Side-chain swaps in an antibody Fv modelled against ribosomal protein bL9

The target is bL9, a protein of the large subunit of the bacterial ribosome.

Target sequence: MKVILKEDIAALGRAGDVVEVARGYGRNYLIPRGKAVEATQQNQKQLEEQRRIILKRKAKELETARLLAEQIGGLKLELPRKVVDEGKLYGSVSAKDLVEKLAEFQIALDRKQVLLKEPIRTLGEYEVPVRLDAEVTAVLKVSVIEEK

The starting Fv has these heavy-chain (HC) and light-chain (LC) variable domains: VH: EVQLQESGPSLVKPSQTLSLTCSVTGDSVDDDSGSWIRKFPGNKLEYMGYISDDGIPYYHPSLKSRISITRDTSKNQYYLQLNSVTTEDTATYYCASRKIDVWGAGTTVTVSS VL: DIVLTQSPATLSVTPGDSVSLSCRASQSIVFRLHWYQQKSHESPRLLIKYADDLESGIPSRFSGSGSGTDFTLSINSVETEDFGMYFCQQGLPILFTFGGGTKLEIK

In silico complex, binder last:
């Protein structure tokens, strides 16, 4: 069956693409979950209008993500931590710690959006990628400083 | 289809703790997080806060000292606790999806002596 | 905090009339304004996202416009089922705020 994607889906296409999918996948997964609409067609003009509406909504979602990325990029998070020796932290700073700190600035993210491969274990300055959309990644500036 | 249902007491005395449960049913791929909103008798809506899919709560600053939002993923439930209530906390309480596009039926709570 | 001011507080109309409801933000929110309807004994229902994007299943007599600080919800030819409260709402993925509401009632 043919569907119009309402969002970017890996290995399938981008929002607004008309793609052919297995009937069960379209009817039992994509459409009920709002990820696509059925591309039933009596004329080309109706299909293009449906696609235009989907792309307009996606563009507003992307612009919202970009505005949040600018807000995050303007921050510098300071995280005081106890140290044991030569700038080594007693514990660590994790993605969860960064999400909790961002909540103090009324920025609500999930831990999986904070792309920190390994916990931070030393004092210093860090730039941590934050995924806000499939196409939008912000840079979070983190300063881990010594706590007295 | 995702459905939300609030439950809890309809009457709470001043200075007590208000405790509400939100039960979620249906298949959800985007089991994001639960929001709590209340509507005061004058039709004023207030967003109270939400809890993320990692269990991290976010609260309205005016409520931060007395609100707690938690969850139990095994029961597919969200919880609201509001401590030290007054008559000004009389409202209809709703749970909703993170984007507040799906709402529960609401439960009316009266705070009175 | 961003304050949303809705006007008028009450609109009394006859079915078939066309109406406009106003929402004004205390600072620019660009297009990040959403509209909800709440009928008596019902939960709020999302009508419009991002100022002018009509939600699926909402009648085409509803439309939204505006950007920046001034937003309008329009109902072309009000039907008896349209009476109730209308709220505007703003938010990034941050804490949301609501306007004070407009009551649409039968004349």
């Amino acid at each position: 069956m043919k569907v119009i994607l309402k969002e970017d889906i890996a290995a399938l296409g981008r929002a607004g693409d008309v793609v052919e999918v297995a009937r069960g996948y379209g009817r039992n997964y994509l459409i009920p979950r709002g990820k696509a609409v059925e591309a039933t067609q009596q004329n080309q003009k109706q299909l293009e209008e449906q696609r235009r509406i989907i792309l307009k909504r996606k563009a507003k979602e992307l612009e919202t993500a970009r505005l949040l990325a600018e807000q995050i990029g303007g921050l510098k998070l300071e995280l005081p931590r106890k140290v044991v020796d030569e700038g080594k932290l007693y514990g660590s700073v994790s993605a969860k710690d960064l999400v909790e700190k961002l909540a103090e600035f009324q920025i609500a993210l999930d831990r999986k959006q904070v792309l920190l491969k390994e916990p931070i274990r030393t004092l210093g300055e860090y730039e941590v990628p934050v995924r806000l959309d499939a196409e939008v990644t912000a840079v979070l500036k983190v300063s881990v400083i010594e706590e007295k | 289809e995702v459905q939300l249902q609030e439950s809890g007491p309809s009457l709470v005395k001043p200075s007590q703790t208000l405790s509400l449960t939100c039960s979620v049913t249906g298949d959800s791929v985007d089991d994001d997080s639960g929001s709590w909103i209340r509507k005061f008798p004058g039709n004023k809506l207030e967003y109270m806060g939400y809890i993320s899919d990692d269990g991290i709560p976010y609260y309205h600053p005016s409520l931060k000292s007395r609100i707690s939002i938690t969850r139990d993923t095994s029961k597919n439930q969200y919880y609201l606790q509001l401590n030290s209530v007054t008559t000004e906390d009389t409202a209809t309480y709703y749970c909703a999806s993170r984007k507040i596009d799906v709402w529960g039926a609401g439960t009316t709570v009266t705070v009175s002596s | 905090d961003i304050v949303l001011t809705q006007s008028p507080a009450t609109l009394s109309v006859t079915p078939g009339d066309s109406v406009s409801l106003s929402c004004r933000a205390s600072q620019s929110i660009v297009f990040r304004l959403h509209w909800y309807q709440q009928k008596s004994h019902e939960s709020p229902r999302l009508l419009i996202k991002y100022a002018d994007d009509l939600e699926s299943g909402i009648p085409s007599r509803f439309s939204g416009s505006g950007s920046g600080t001034d937003f309008t919800l329009s109902i072309n030819s009000v039907e008896t089922e349209d009476f109730g409260m209308y709220f505007c709402q703003q938010g990034l993925p941050i804490l949301f705020t609501f306007g004070g509401g407009t009551k649409l009632e039968i004349k």

The site comprises a helical stretch from target Lys56 to Gln71 and a region from Lys96 to Lys112, which includes the Gln106–Asp110 loop. Numbering is sequential along each chain. All structures and binding effects described here are computed, and none is measured. Each trial modifies the best design so far, called the template.

Trial 1. HC D54L and LC F31L/D53N replace an HC aspartate paired with target Arg111, a ring lying against target Lys60 and Glu63, and an LC aspartate paired with target Arg57 and Lys60. Predicted affinity falls, and the template stays. The variant cannot be placed with confidence. Removing carboxylates that face basic residues is a plausible cause, although the ring may also matter.

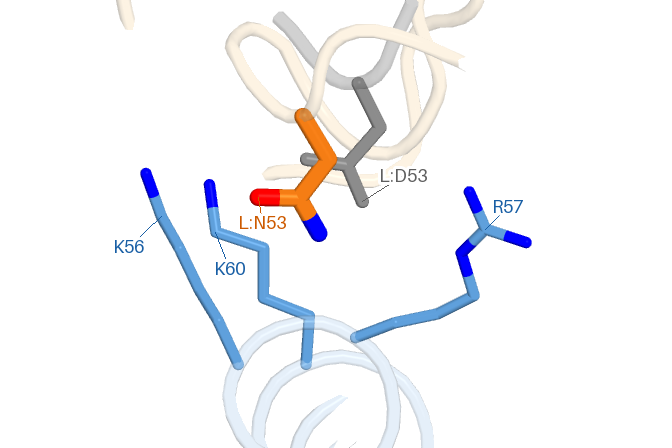
LC D53N near target Lys56, Arg57 and Lys60, with the old side chain gray, the new one orange and target residues blue. The close-ups each come from a single predicted structure, whose polar contacts are dashed; only those that persist from model to model count as bonds in the text.

Trial 2. The swaps are HC Y58H and LC R32E/L54R. HC Tyr58 rests against target Val99, Ala103 and Ala108 and hydrogen-bonds to the Leu109 backbone; LC Arg32 contacts target Thr64, and LC Leu54 grazes target Arg57. The variant ranks better and becomes the template. HC His58 retains only the Ala108 and Leu109 contacts, and LC Arg54 has no stable partner. LC Glu32 adds a hydrogen bond to target Thr64, as does LC Tyr50 to target Glu61. These bonds may explain the gain, and an acid may suit this lysine- and arginine-rich helix.

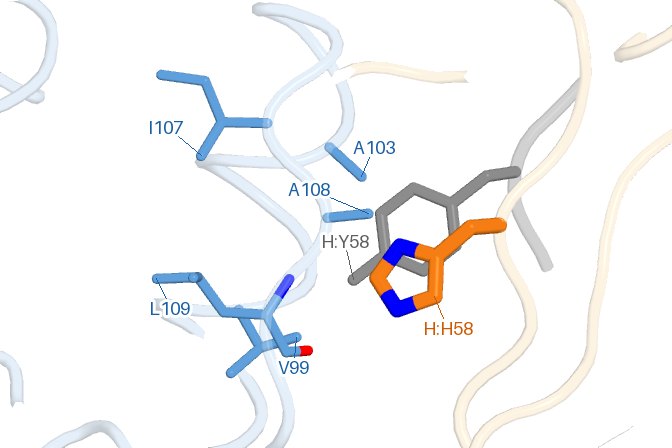
HC Y58H with target Val99, Ala103, Ile107, Ala108 and Leu109.

Trial 3. LC F31H/P93L alters the ring beside target Lys60 and a proline that touches target Leu68 and bonds through its backbone to Ala108. Predicted affinity increases, and both swaps are kept. LC His31 still meets Lys60 and hydrogen-bonds to target Glu63, which phenylalanine's side chain cannot do. LC Leu93 contacts target Gln106, while LC Ile94 gains target Ala103, Ala108 and a backbone bond with Gln106. This rearrangement apparently outweighs the loss of HC salt bridges to target Arg33 and Lys112.

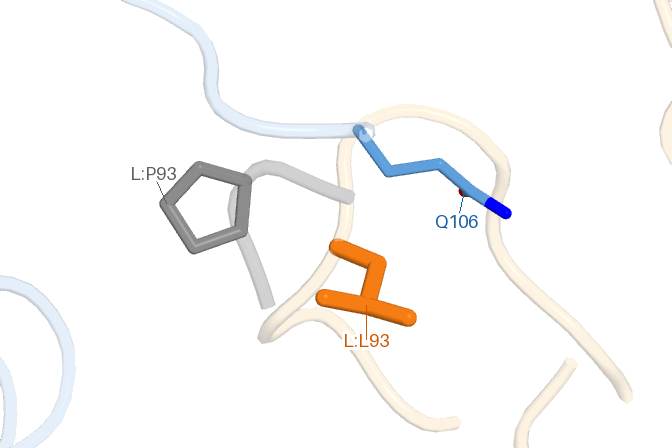
LC P93L beside target Gln106, with the old binder laid onto the new pose.

Trial 4. HC I56F and LC I94T change an HC residue touching target Glu100 and the LC isoleucine nestled among target Ala103, Gln106, Ile107 and Ala108. The pair scores below the template and is dropped. HC Phe56 reaches target Lys96 and Val99, but LC Thr94 engages only Ala108, and LC Leu95 loses target Gln106. A smaller, polar side chain probably covers this largely nonpolar patch less well.

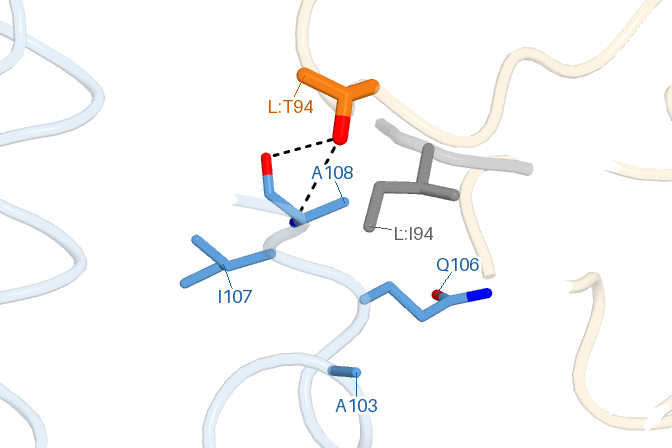
LC I94T with target Ala103, Gln106, Ile107 and Ala108.

Trial 5. In LC V30M/E32S/I94Y, the outgoing valine contacts target Glu63 and Leu67, the glutamate bonds to target Thr64, and the isoleucine occupies the Ala103–Ala108 patch. The combination is predicted to be harmful and is discarded. LC Met30 preserves its contacts, and LC Ser32 keeps the hydrogen bond without the packing. LC Tyr94 loses Ala103, Ile107 and the backbone bond with Gln106, suggesting that a ring fits here poorly.

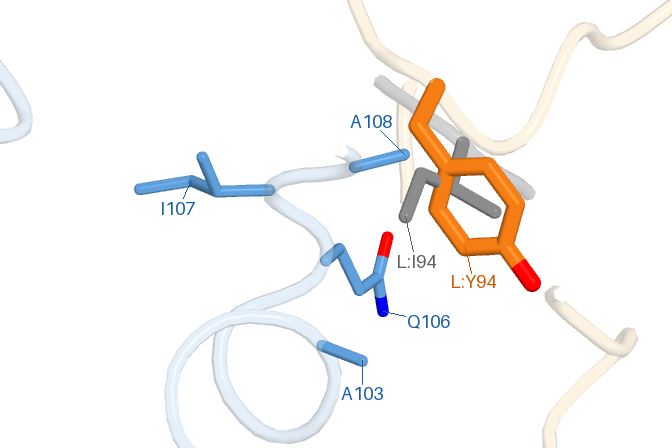
LC I94Y with target Ala103, Gln106, Ile107 and Ala108.

Trial 6. HC D54E/I56S/P57L reworks CDR-H2, where Asp54 now only brushes target Arg111, Ile56 touches target Glu100, and Pro57 has no lasting contact. Predicted affinity rises, making this the new template. HC Glu54 lies near the like-charged target Asp110, and neither HC Ser56 nor Leu57 has a steady partner. The contacts do not explain the improvement.

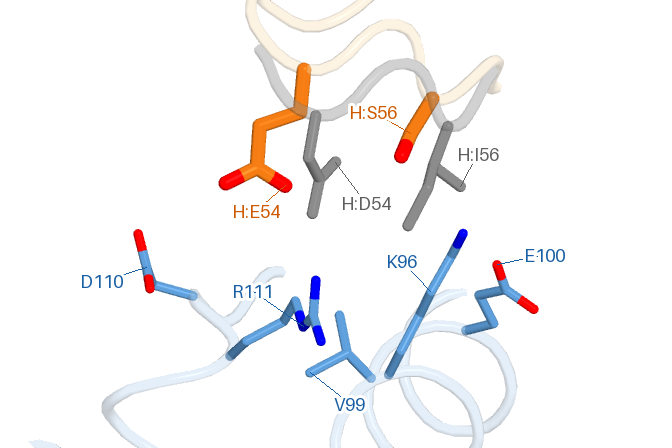
HC D54E/I56S with target Lys96, Val99, Glu100, Asp110 and Arg111.

Trial 7. HC D32N and LC V30L replace an aspartate with no regular target contact and the valine against target Glu63 and Leu67. The variant ranks far worse, so neither is kept. HC Asn32 remains unengaged and LC Leu30 has the same partners as valine. Although HC Glu54 gains contact with target Asp110 and Arg111, LC Ile94 loses target Ala103 and Ile107. The larger leucine may displace the light chain, but the cause is uncertain.

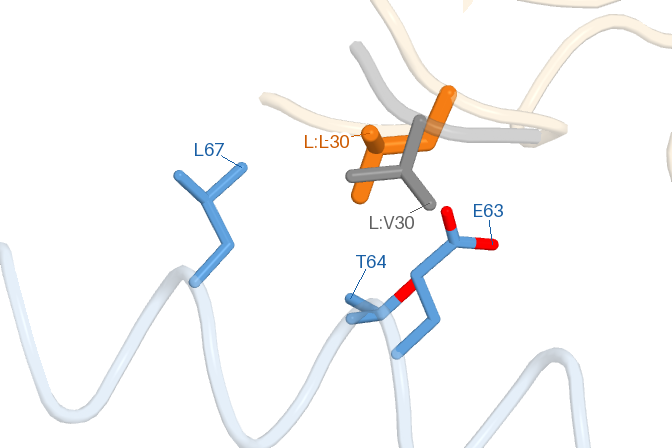
LC V30L with target Glu63, Thr64 and Leu67.

Trial 8. LC S28T/I29V/L92D surrounds target Leu67, which Ser28 and Ile29 skim and Leu92 presses against. Predicted affinity decreases sharply, leaving the template unchanged. No reliable pose emerges. The likeliest culprit is LC Asp92, which substitutes a charge for a hydrophobic partner, though that swap is not tested alone.

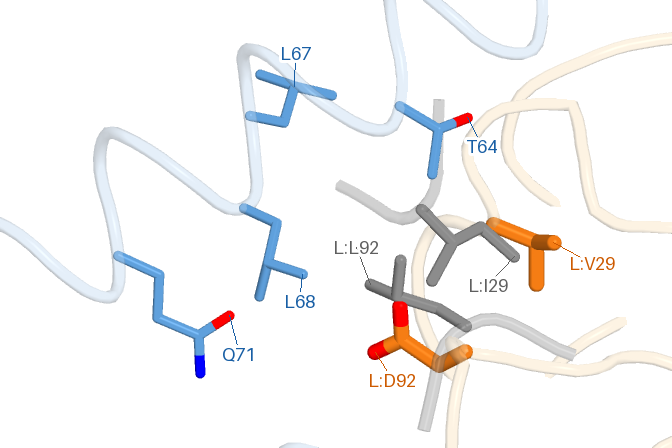
LC I29V/L92D with target Thr64, Leu67, Leu68 and Gln71.

Trial 9. LC E32Y/L93S exchanges the glutamate bonded to target Thr64 and the leucine lying against target Gln106. This design scores far below the template and is set aside. Its placement is uncertain, so new contacts cannot be assigned. Tyrosine may crowd the helix, serine may offer Gln106 too little surface, or both.

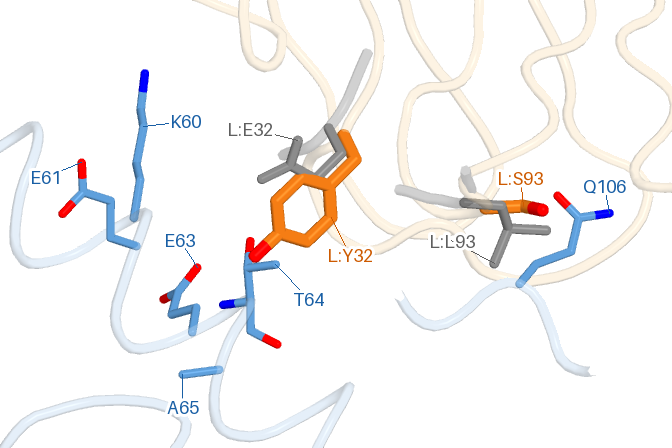
LC E32Y/L93S laid onto the earlier design's pose, with target Lys60, Glu61, Glu63, Thr64, Ala65 and Gln106.

Trial 10. HC H58Y restores the original tyrosine where histidine just reaches target Ala103, and LC L95P replaces a leucine that contacts target Gln106 and bonds to it through the backbone. Together they are predicted to be helpful and are carried forward. Both new residues touch the target only lightly, but the pose shifts: HC Glu54 settles against target Arg111, HC Arg98 pairs with target Asp110, and LC Asp1 hydrogen-bonds to target Gln106. The benefit probably comes from this repositioning.

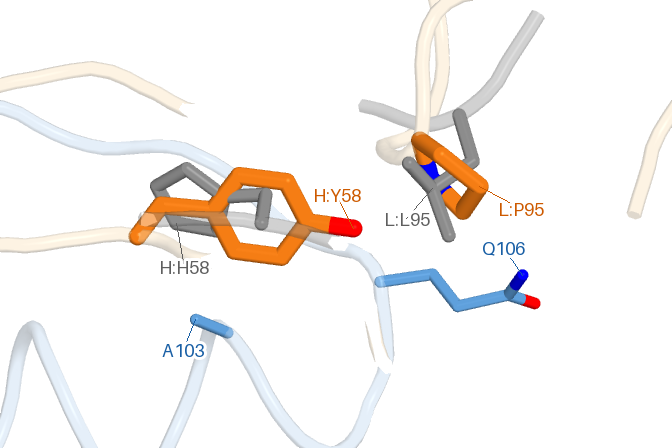
LC L95P and HC H58Y with target Ala103 and Gln106.

Trial 11. HC G34W and LC I94L change a glycine without steady target contact and the isoleucine on the Ala103–Ala108 patch. Predicted affinity is about the same, and the template stands. HC Trp34 finds no stable partner. LC Leu94 misses target Ile107 but keeps the other contacts, including the bonds to Gln106, so it seems an adequate substitute. Elsewhere, the HC Leu57 backbone bonds to target Glu100, while LC Asp1 releases Gln106.

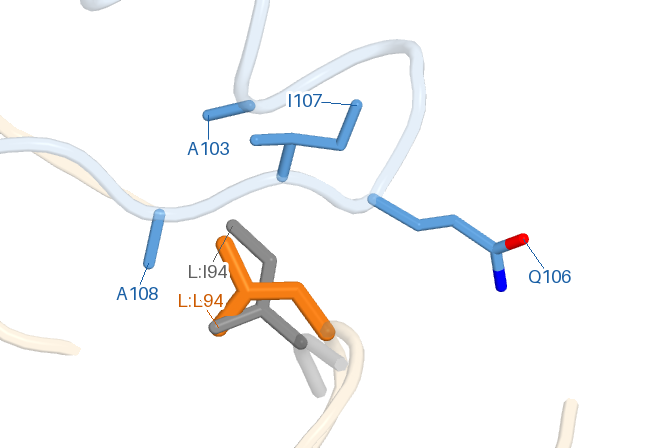
LC I94L with target Ala103, Gln106, Ile107 and Ala108.

Trial 12. The swaps are HC L57F and LC L93I/P95N. HC Leu57 grazes target Glu100, while LC Leu93 lies against target Gln106 and LC Pro95 brushes it. Predicted affinity falls steeply, and all are discarded. The new residues keep the same partners, but LC Ile94 loses target Ala103 and a hydrogen bond to Gln106, and LC Asp1 also lets go of Gln106. Altering both neighbours of Ile94 may disturb how CDR-L3 presents it.

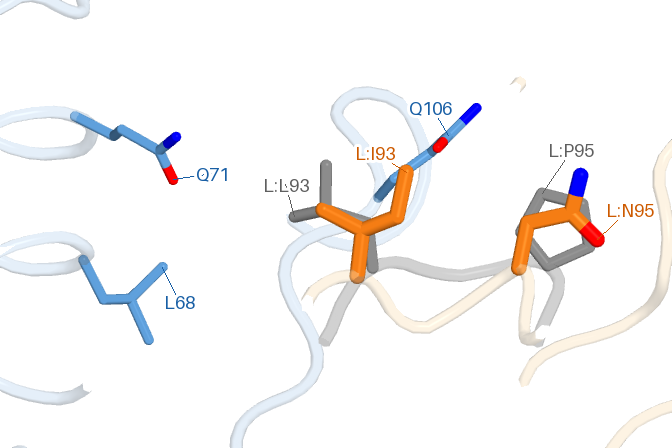
LC L93I/P95N with target Leu68, Gln71 and Gln106.

Trial 13. HC S56R and LC D53W enlarge a serine in marginal contact with target Lys96, Val99, Glu100 and Arg111, and an aspartate at the edge of target Arg57 and Lys60. The result ranks far worse and is not retained. The complex has no dependable pose. Arginine may be repelled by Lys96 and Arg111, while tryptophan removes an acid near basic residues and adds bulk.

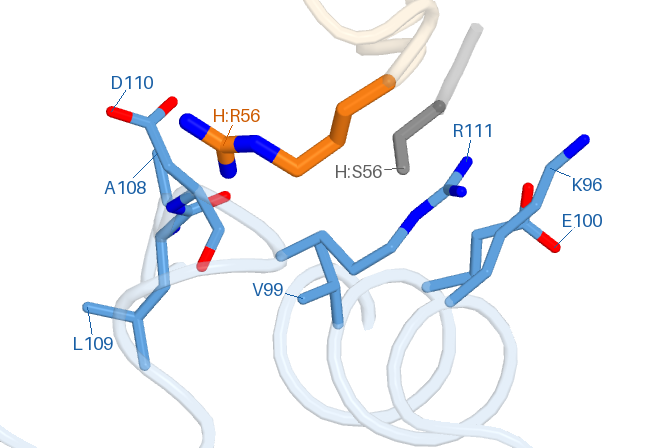
HC S56R laid onto the earlier design's pose, with target Lys96, Val99, Glu100 and Ala108–Arg111.

Trial 14. HC S56A and LC I94L modify the same lightly engaged serine and the isoleucine spanning target Ala103 and Gln106–Ala108. The pair is predicted to be harmless but no improvement, so the template stays. HC Ala56 touches target Glu100, and LC Leu94 reproduces its contacts from trial 11. Keeping one side chain small and the other aliphatic appears to preserve the fit.

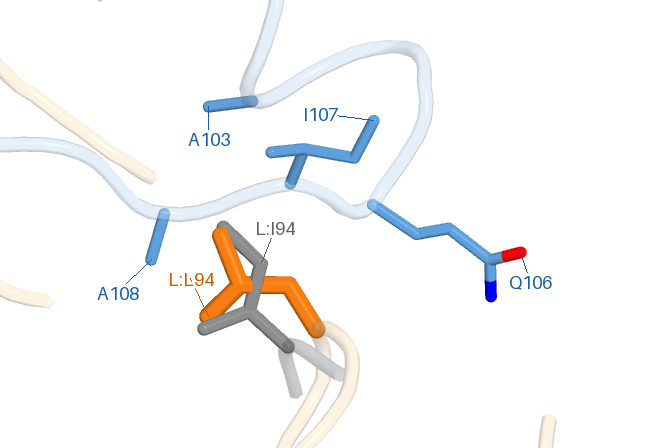
LC I94L beside target Ala103, Gln106, Ile107 and Ala108.

The best design overall comes from trial 10 and carries HC D54E/I56S/P57L and LC F31H/R32E/L54R/P93L/L95P. It ranks far better than the start, with a confidently predicted interface.

Final sequence: VH: EVQLQESGPSLVKPSQTLSLTCSVTGDSVDDDSGSWIRKFPGNKLEYMGYISDEGSLYYHPSLKSRISITRDTSKNQYYLQLNSVTTEDTATYYCASRKIDVWGAGTTVTVSS VL: DIVLTQSPATLSVTPGDSVSLSCRASQSIVHELHWYQQKSHESPRLLIKYADDRESGIPSRFSGSGSGTDFTLSINSVETEDFGMYFCQQGLLIPFTFGGGTKLEIK

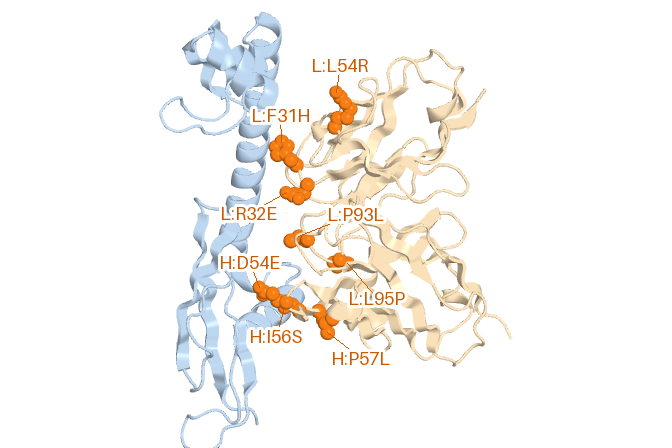
The whole final complex, with the target pale blue, the binder pale orange and side chains that differ from the start as orange spheres.

The predictions favor a hydrophobic CDR-L3 bordered by complementary polar groups, although swaps made together leave individual contributions uncertain. LC 94 suits isoleucine or leucine, covering target Ala103 and Ala108 while its backbone bonds to Gln106, with LC Leu93 and Pro95 alongside. LC Val30 and Leu92 supply aliphatic partners for target Leu67, and the latter also meets Leu68. LC His31 and Glu32 provide hydrogen bonds to target Glu63 and Thr64. Charges pair at either end of the site: LC Asp52 with target Lys56 and Lys60, HC Glu54 with target Arg111, and HC Arg98 with target Asp110. HC 56 suits serine or alanine.

The predictions argue against threonine or tyrosine at LC 94, a charge at LC 92, larger residues at LC 30, tyrosine at LC 32, bulk at HC 56, and removing the acids at HC 54 and LC 53.